Client: My target is the protein component of ribonuclease P from Microbacteriaceae: MPARQHRVTRGDDYRRTVRAGHRVGGAVCITHAVLRAPGDPARFGFIVSKAIGNAVTRNLIRRRMKTVVERRLHAGFAEADVVFRALPAITGAPFEQLEREMNRALDRVARELPLRGADA

The starting nanobody is: EVQLVESGGGLVQPGGSLTLSCAASGSTDSILEMAWYRQAPGKKRELVAGIIIDDIKDYMDSVKGRFTISRDNAKNSVYLQMNSLRAEDTAVYYCAADDGLRGSVDYWGQGTLVTVSS

Computed backbone of the complex, before any changes:
């Protein structure tokens, strides 16, 4: 699990990110992102609905998603709130597919939000 | 810790309607999803409907078009409007909530009985 400073924990922050955020679609998840202030650490949230599966299944999916974001945090991803929302197809997807899709989404987030530049 | 209290169950005729309510109290700021489950005699507990935040909704197939889940975040309450009720909807209905901090920890209410009988 990412450290507390890297987690979206408040319902209002989830709502803002999902409703107003930049959206990147995918086969197994949808990614939502909003910009944070320069210098702010990235924060991640995960929406894995009870309709996806039982608690064991949902925990497995969360662990897989957390692994990907922890790698991106170590690589310097910052200055965004990002919420990943699992889609039903995630239960049959190999980890490698999930990782590719999440990384593609995060690469798009980094390019498409104003995260780059002299002040970022 | 979150406490969930259900209300609104009762006896209703086939084709009738009921509204279930669930109020959450305690450390509710981090509740991400609230949901209704049901358990009929001799069957396992099954998800009926879930609502994430206040507008991402999921339903089991057999209730789509008949049941509506909604959430009032200011009151930390979730509702299940049940229309066109059938005998097979008879069950104890349970409110559940998921704490976004832990992700896998569910809180449960004590349940409310819905009986659909002529």
């Amino acid at each position: 699990m990412p450290a507390r400073q890297h987690r979206v924990t408040r319902g209002d922050d989830y709502r803002r990110t999902v409703r107003a955020g930049h959206r990147v679609g995918g086969a197994v998840c949808i990614t939502h992102a909003v910009l944070r202030a320069p210098g702010d650490p990235a924060r991640f949230g995960f929406i894995v609905s009870k309709a996806i599966g039982n608690a064991v299944t949902r925990n497995l999916i969360r662990r897989r998603m957390k692994t990907v974001v922890e790698r991106r945090l170590h690589a310097g991803f910052a200055e965004a709130d990002v919420v990943f929302r699992a889609l039903p197809a995630i239960t049959g997807a190999p980890f490698e597919q999930l990782e590719r899709e999440m990384n593609r989404a995060l690469d798009r987030v980094a390019r498409e939000l104003p995260l780059r530049g002299a002040d970022a | 810790e979150v406490q969930l209290v259900e209300s609104g169950g009762g006896l209703v005729q086939p084709g009738g309607s009921l509204t279930l309510s669930c109020a959450a109290s305690g450390s509710t700021d981090s509740i991400l999803e609230m949901a209704w489950y049901r358990q009929a005699p001799g069957k396992k507990r099954e998800l009926v409907a879930g609502i994430i935040i206040d507008d991402i909704k999921d339903y089991m197939d057999s209730v789509k078009g008949r049941f509506t889940i909604s959430r009032d975040n200011a009151k930390n309450s979730v509702y299940l409007q049940m229309n066109s009720l059938r005998a097979e909807d008879t069950a104890v209905y349970y409110c559940a909530a998921d704490d976004g901090l832990r992700g896998s920890v569910d809180y449960w209410g004590q349940g409310t009985l819905v009986t659909v009988s002529s």

What is the site like?

Consultant: It is strongly basic. Target helices supply R15, R19, K50, R58 and R62, with nonpolar surface at Y14, V18 and A51, and a strand adds I47. Numbering is sequential along each chain, rather than by an antibody scheme. All structures and outcomes here are computed predictions, so experiments might show something different.

Client: Call the best design at each point the parent sequence. Is the G103N variant a stronger or weaker binder than that parent?

Consultant: Weaker, by prediction. G103 in CDR3 hydrogen-bonds through its backbone to target R62. Asparagine bonds to target R58 instead, and the pose shifts. Some contacts form elsewhere, but binder D55 and D98 lose their salt bridges to target R19 and R62.

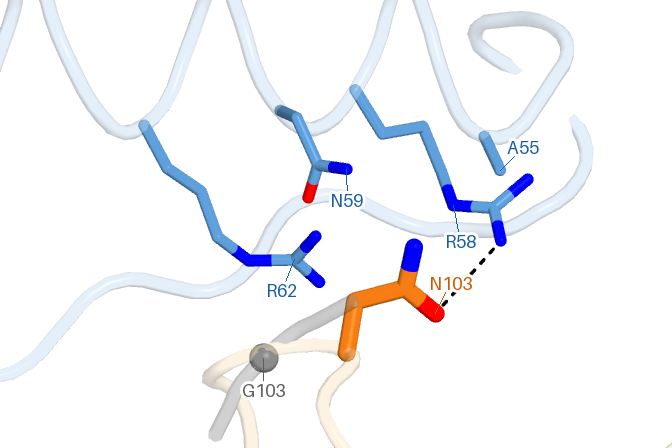
G103N near target A55, R58, N59 and R62, with the old side chain gray, the new one orange and target residues blue. Only one of the repeated predictions is pictured each time, with dashes for its possible hydrogen bonds; the text counts only contacts that most of the models share.

Client: Claim: D54Q is predicted to bind better than the parent. Agree or disagree?

Consultant: Disagree; it is predicted to bind far worse. D54 in CDR2 forms a salt bridge with target R19, and with neutral glutamine no reliable pose emerges. Lost charge may contribute in this setting, though that does not make aspartate the only workable residue.

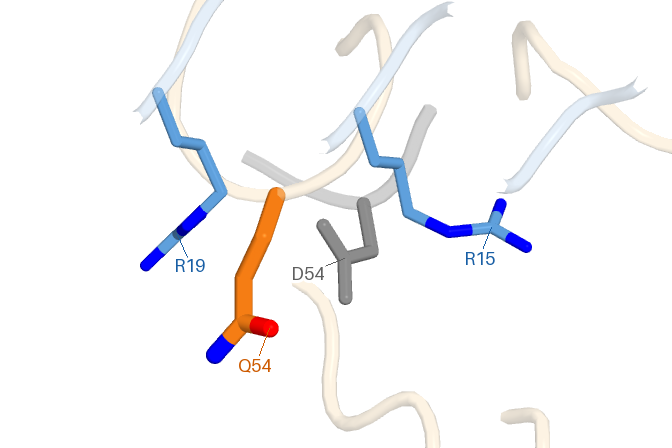
D54Q beside target R15 and R19.

Client: Sort D29E+E33D into one of three bins: stronger binder, weaker binder or no change.

Consultant: Weaker binder, as modelled. In CDR1, position 29 only grazes the target either way. E33 rests against target S49 and K50 and hydrogen-bonds to the K50 backbone. The shorter aspartate trades these for a salt bridge with K50, and the shifted pose loses the bridges to target R19 and R62. Reach may matter, but neither substitution is tested alone.

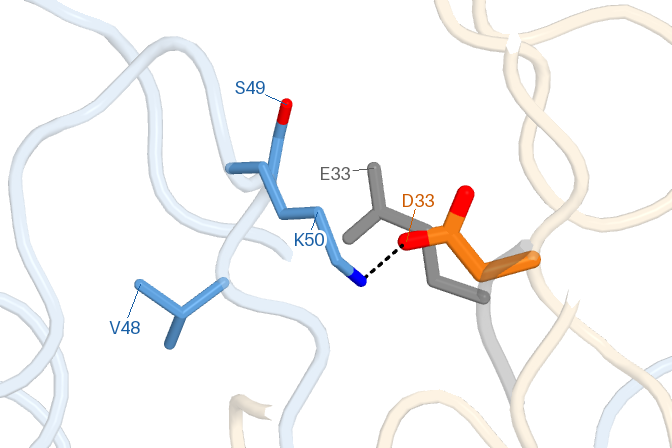
E33D beside target V48, S49 and K50.

Client: Is I53G+S104G stronger or weaker than the parent?

Consultant: Far weaker, the prediction says. I53 in CDR2 lies against target Y14 and R15, while S104 in CDR3 hydrogen-bonds to target N59. Both side chains disappear, and the nanobody can no longer be placed with confidence. This pair alone cannot show which loss matters more.

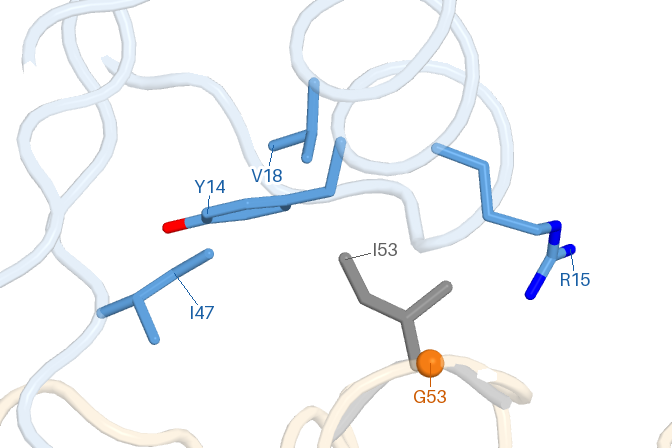
I53G laid onto the parent's pose, with target Y14, R15, V18 and I47.

Client: Suppose I claim that I53G alone improves predicted binding. Do you agree?

Consultant: I disagree; predicted binding is far worse, again without a dependable pose. Removing this isoleucine is damaging by itself. It probably anchors CDR2 against the helix bearing target Y14 and R15, whereas glycine buries little surface and may loosen the loop.

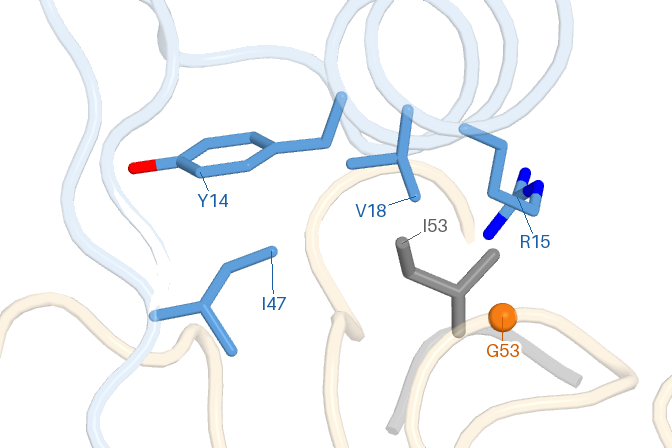
I53G beside target Y14, R15, V18 and I47.

Client: Which bin takes G103R: stronger, weaker or no change?

Consultant: Weaker, by a large predicted margin. The parent's backbone bond to target R62 gives way to an uncertain pose. Arginine brings positive charge toward a basic helix, but neutral asparagine also does worse, so this spot probably needs glycine's small size or backbone freedom.

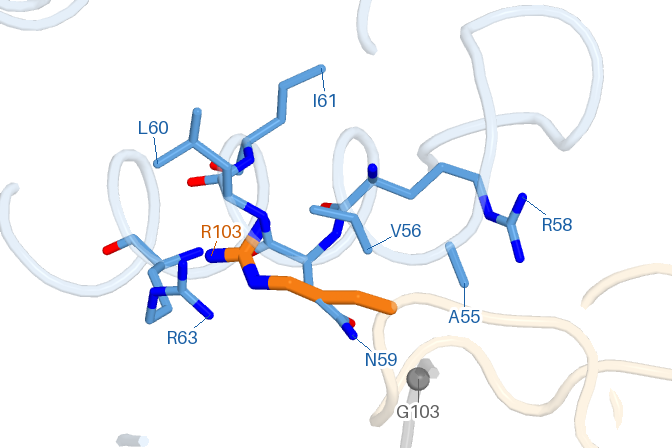
G103R laid onto the parent's pose, with target residues including A55, R58, N59 and R63.

Client: Does L32F+A35D bind more strongly or more weakly?

Consultant: Much more weakly, as computed. In CDR1, L32 contacts target Y14 and A35 contacts target K50. The variant has no trustworthy pose. Phenylalanine might crowd the tyrosine, or aspartate might be costly to bury where alanine fits, but the two effects cannot be separated.

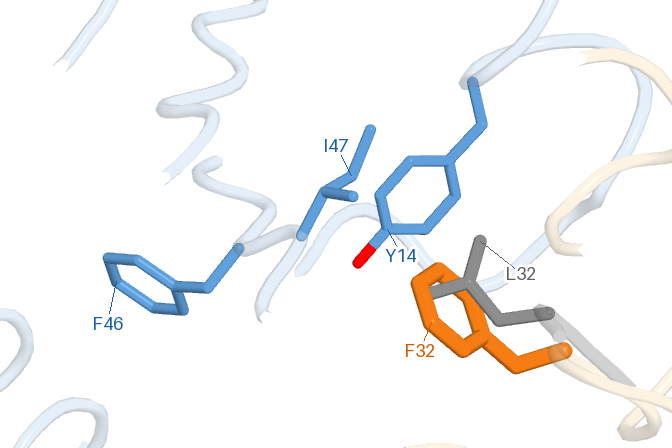
L32F beside target Y14, F46 and I47.

Client: Claim: D29E+D58A is a better predicted binder. Agree or disagree?

Consultant: Disagree; it is expected to bind far worse. Binder D29 only brushes target R10 and G11, and D58 in CDR2 hardly reaches target A51, yet the variant settles into no clear pose. Such light contacts do not explain so large a drop.

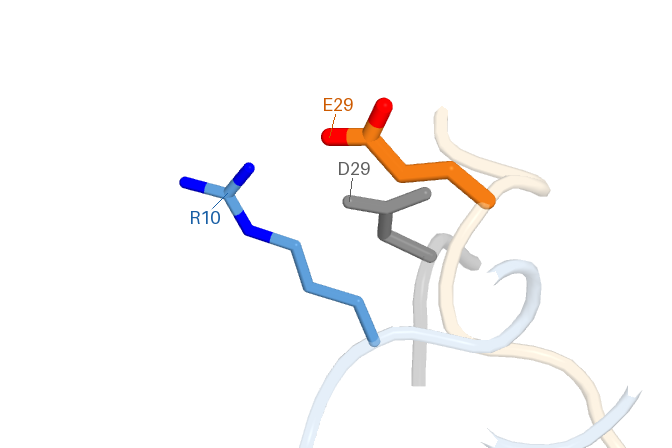
D29E beside target R10.

Client: Where does S104G alone belong: stronger, weaker or unchanged?

Consultant: Weaker, in the prediction. The serine's hydrogen bond to target N59 goes, leaving glycine to skim target A55 and R58. Binder E33 also swaps its hold on target S49 and the K50 backbone for a salt bridge, and binder L47 leaves target A51. In this parent, serine may help seat the wider interface.

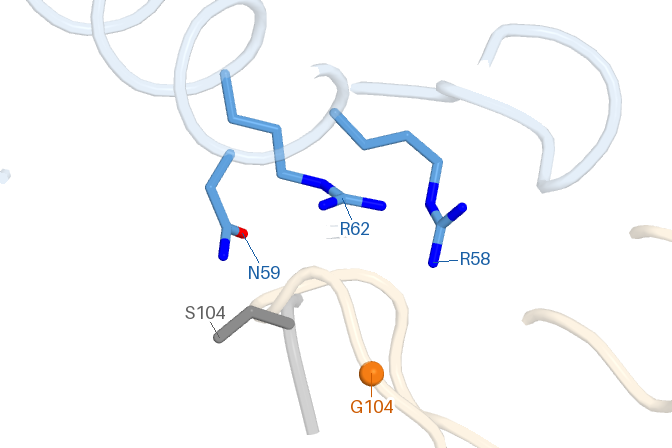
S104G beside target R58, N59 and R62.

Client: Is D29S+D98Y stronger or weaker than the parent?

Consultant: Predicted weaker. Position 29 stays peripheral. In CDR3, D98 gives up a salt bridge with target R62, while tyrosine leans on target K50 and hydrogen-bonds to R58 and R62. Binder D55 also loses its bridge to target R19. The added contacts may not repay the lost charge pairs, though neither substitution is isolated.

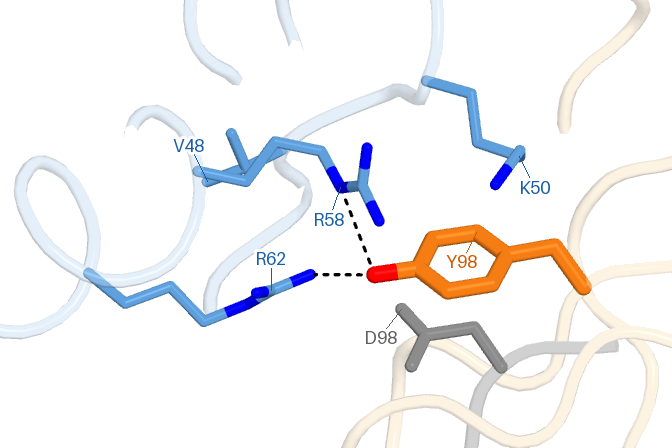
D98Y beside target V48, K50, R58 and R62.

Client: Agree or disagree that D98T+D106P improves modelled binding?

Consultant: Disagree; modelled binding is far worse. Binder D98 pairs with target R62, and D106 with target K50 and R58. Without these CDR3 acids there is no convincing pose. Lost charge complementarity is a likely cause, and proline may also distort the loop.

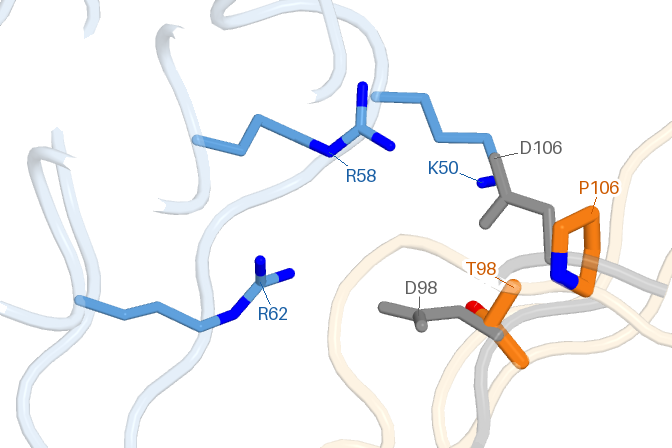
D98T+D106P beside target K50, R58 and R62.

Client: Sort D54W+R102G: stronger, weaker or no change?

Consultant: Stronger, as predicted, so it becomes the parent sequence. Tryptophan gives up the bridge to target R19 and merely grazes R15. In CDR3, R102 has no stable partner, and glycine there lightly touches target K66. Binder I53 gains contact with target V18, although framework R71 comes near the like-charged target R15. Removing an unpaired positive charge near a basic surface plausibly helps, but neither substitution can take sole credit.

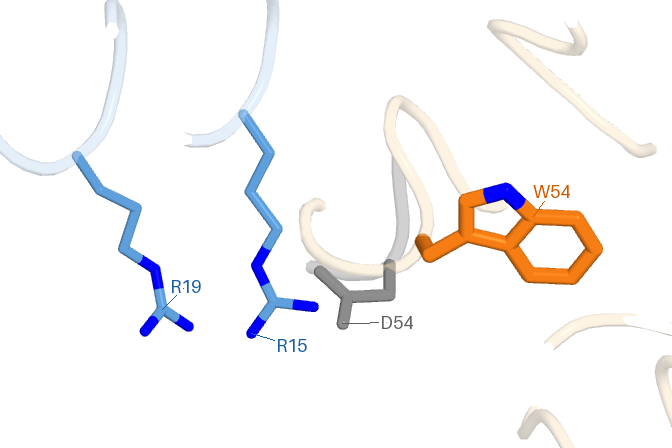
D54W beside target R15 and R19.

Client: On that parent, is D58Y stronger or weaker?

Consultant: Stronger, by prediction, and it is carried forward. Aspartate scarcely meets target A51, whereas tyrosine packs against it, with no contact changes elsewhere. An aromatic ring probably covers this small nonpolar patch better than a short, charged side chain.

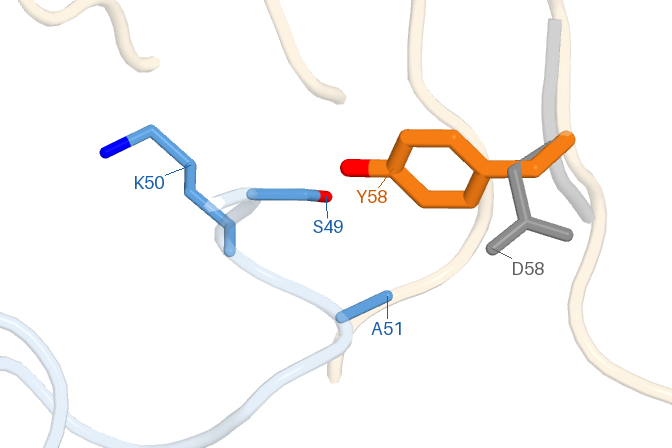
D58Y beside target S49, K50 and A51.

Client: Claim: I53L+Y58D is predicted to beat the current parent. Agree or disagree?

Consultant: Disagree; its computed binding is far worse. Leucine at 53 keeps target V18 but contacts Y14 in place of R15. Aspartate at 58 surrenders the packing on target A51, and binder L101 loses a backbone hydrogen bond to target R7. Undoing the tyrosine probably explains some of the drop, leaving leucine's share uncertain.

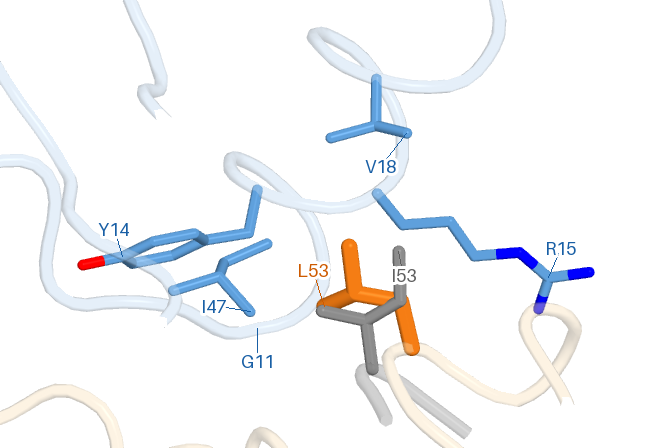
I53L beside target G11, Y14, R15, V18 and I47.

Client: Which bin for I52L+W54D: stronger, weaker or no change?

Consultant: Stronger, as modelled, making it the new parent. In CDR2, I52 rests on target I47, while leucine only brushes I47, S49 and R85. Where tryptophan grazes target R15, the restored D54 contacts V18, makes a backbone hydrogen bond with R19 and forms a salt bridge with R85. Binder I53 trades target V18 for G11, and binder I56 leaves R85. Leucine may let the loop settle differently, but the gain belongs to the pair.

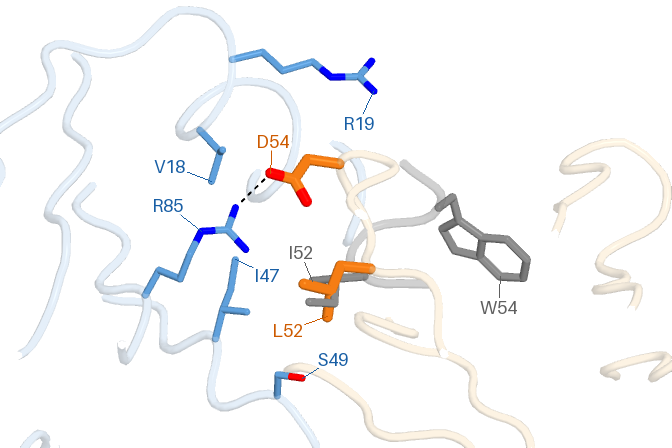
I52L+W54D, with the old binder laid onto the new pose, beside target V18, R19, I47, S49 and R85.

Client: Is S104G stronger or weaker on this parent?

Consultant: Neither; it is predicted to be about on par, and the parent keeps serine. The hydrogen bond to target N59 again disappears, with glycine only skimming N59 and R62. Since the same substitution hurts the starting design, that bond's value seems to depend on the surrounding interface.

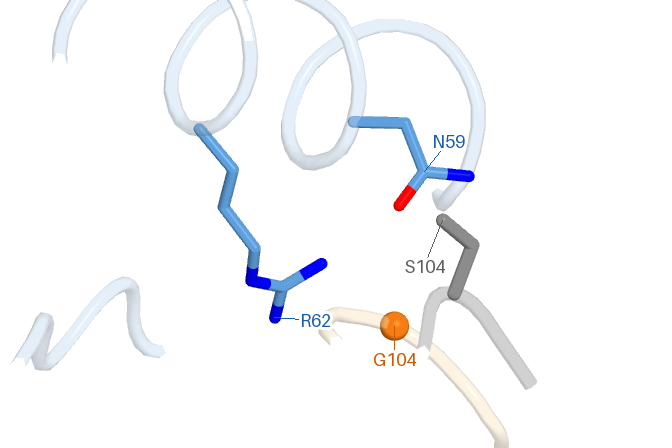
S104G beside target N59 and R62.

Client: Which design ranks best overall?

Consultant: The one carrying I52L+D58Y+R102G relative to the start. It has a confidently modelled interface and is predicted to bind far better than the starting nanobody: EVQLVESGGGLVQPGGSLTLSCAASGSTDSILEMAWYRQAPGKKRELVAGILIDDIKYYMDSVKGRFTISRDNAKNSVYLQMNSLRAEDTAVYYCAADDGLGGSVDYWGQGTLVTVSS

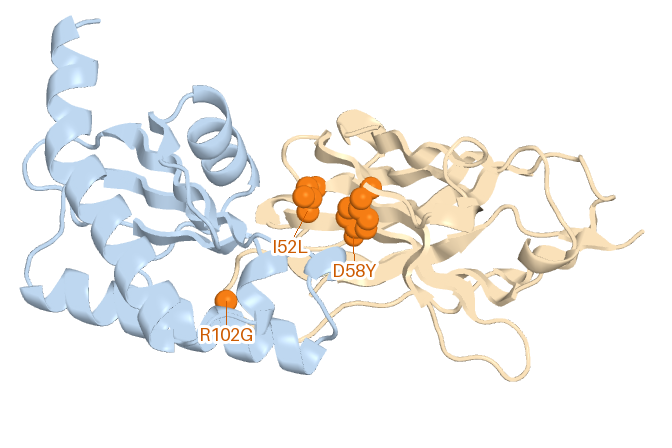
The final complex, with the target pale blue, the binder pale orange and side chains that differ from the start as orange spheres.

Client: So what does this target want from a binder?

Consultant: The predictions favor acids facing its basic residues. In the best design, binder D29 pairs with target R10, D54 with R85, D55 with R19, D98 with R62, and D106 with K50 and R58. Binder E33 reaches target S49 and the K50 backbone.

They also favor nonpolar packing between those charges: binder L32 on target Y14, I53 on G11 and R15, framework Y37 and L47 around K50, and an aromatic Y58 on A51. Single substitutions support I53 and Y58 most directly. In CDR3, glycine is preferred at 103, while the need for S104 depends on context. Binder L52 and G102 are favored only as members of pairs.

The predictions argue against stripping the side chain from 53, putting asparagine or arginine at 103, using glutamine at 54, or replacing the acids at 98 and 106 together. Negative charge seems useful only where it fits: at 58, facing an alanine, tyrosine is predicted to serve better than aspartate.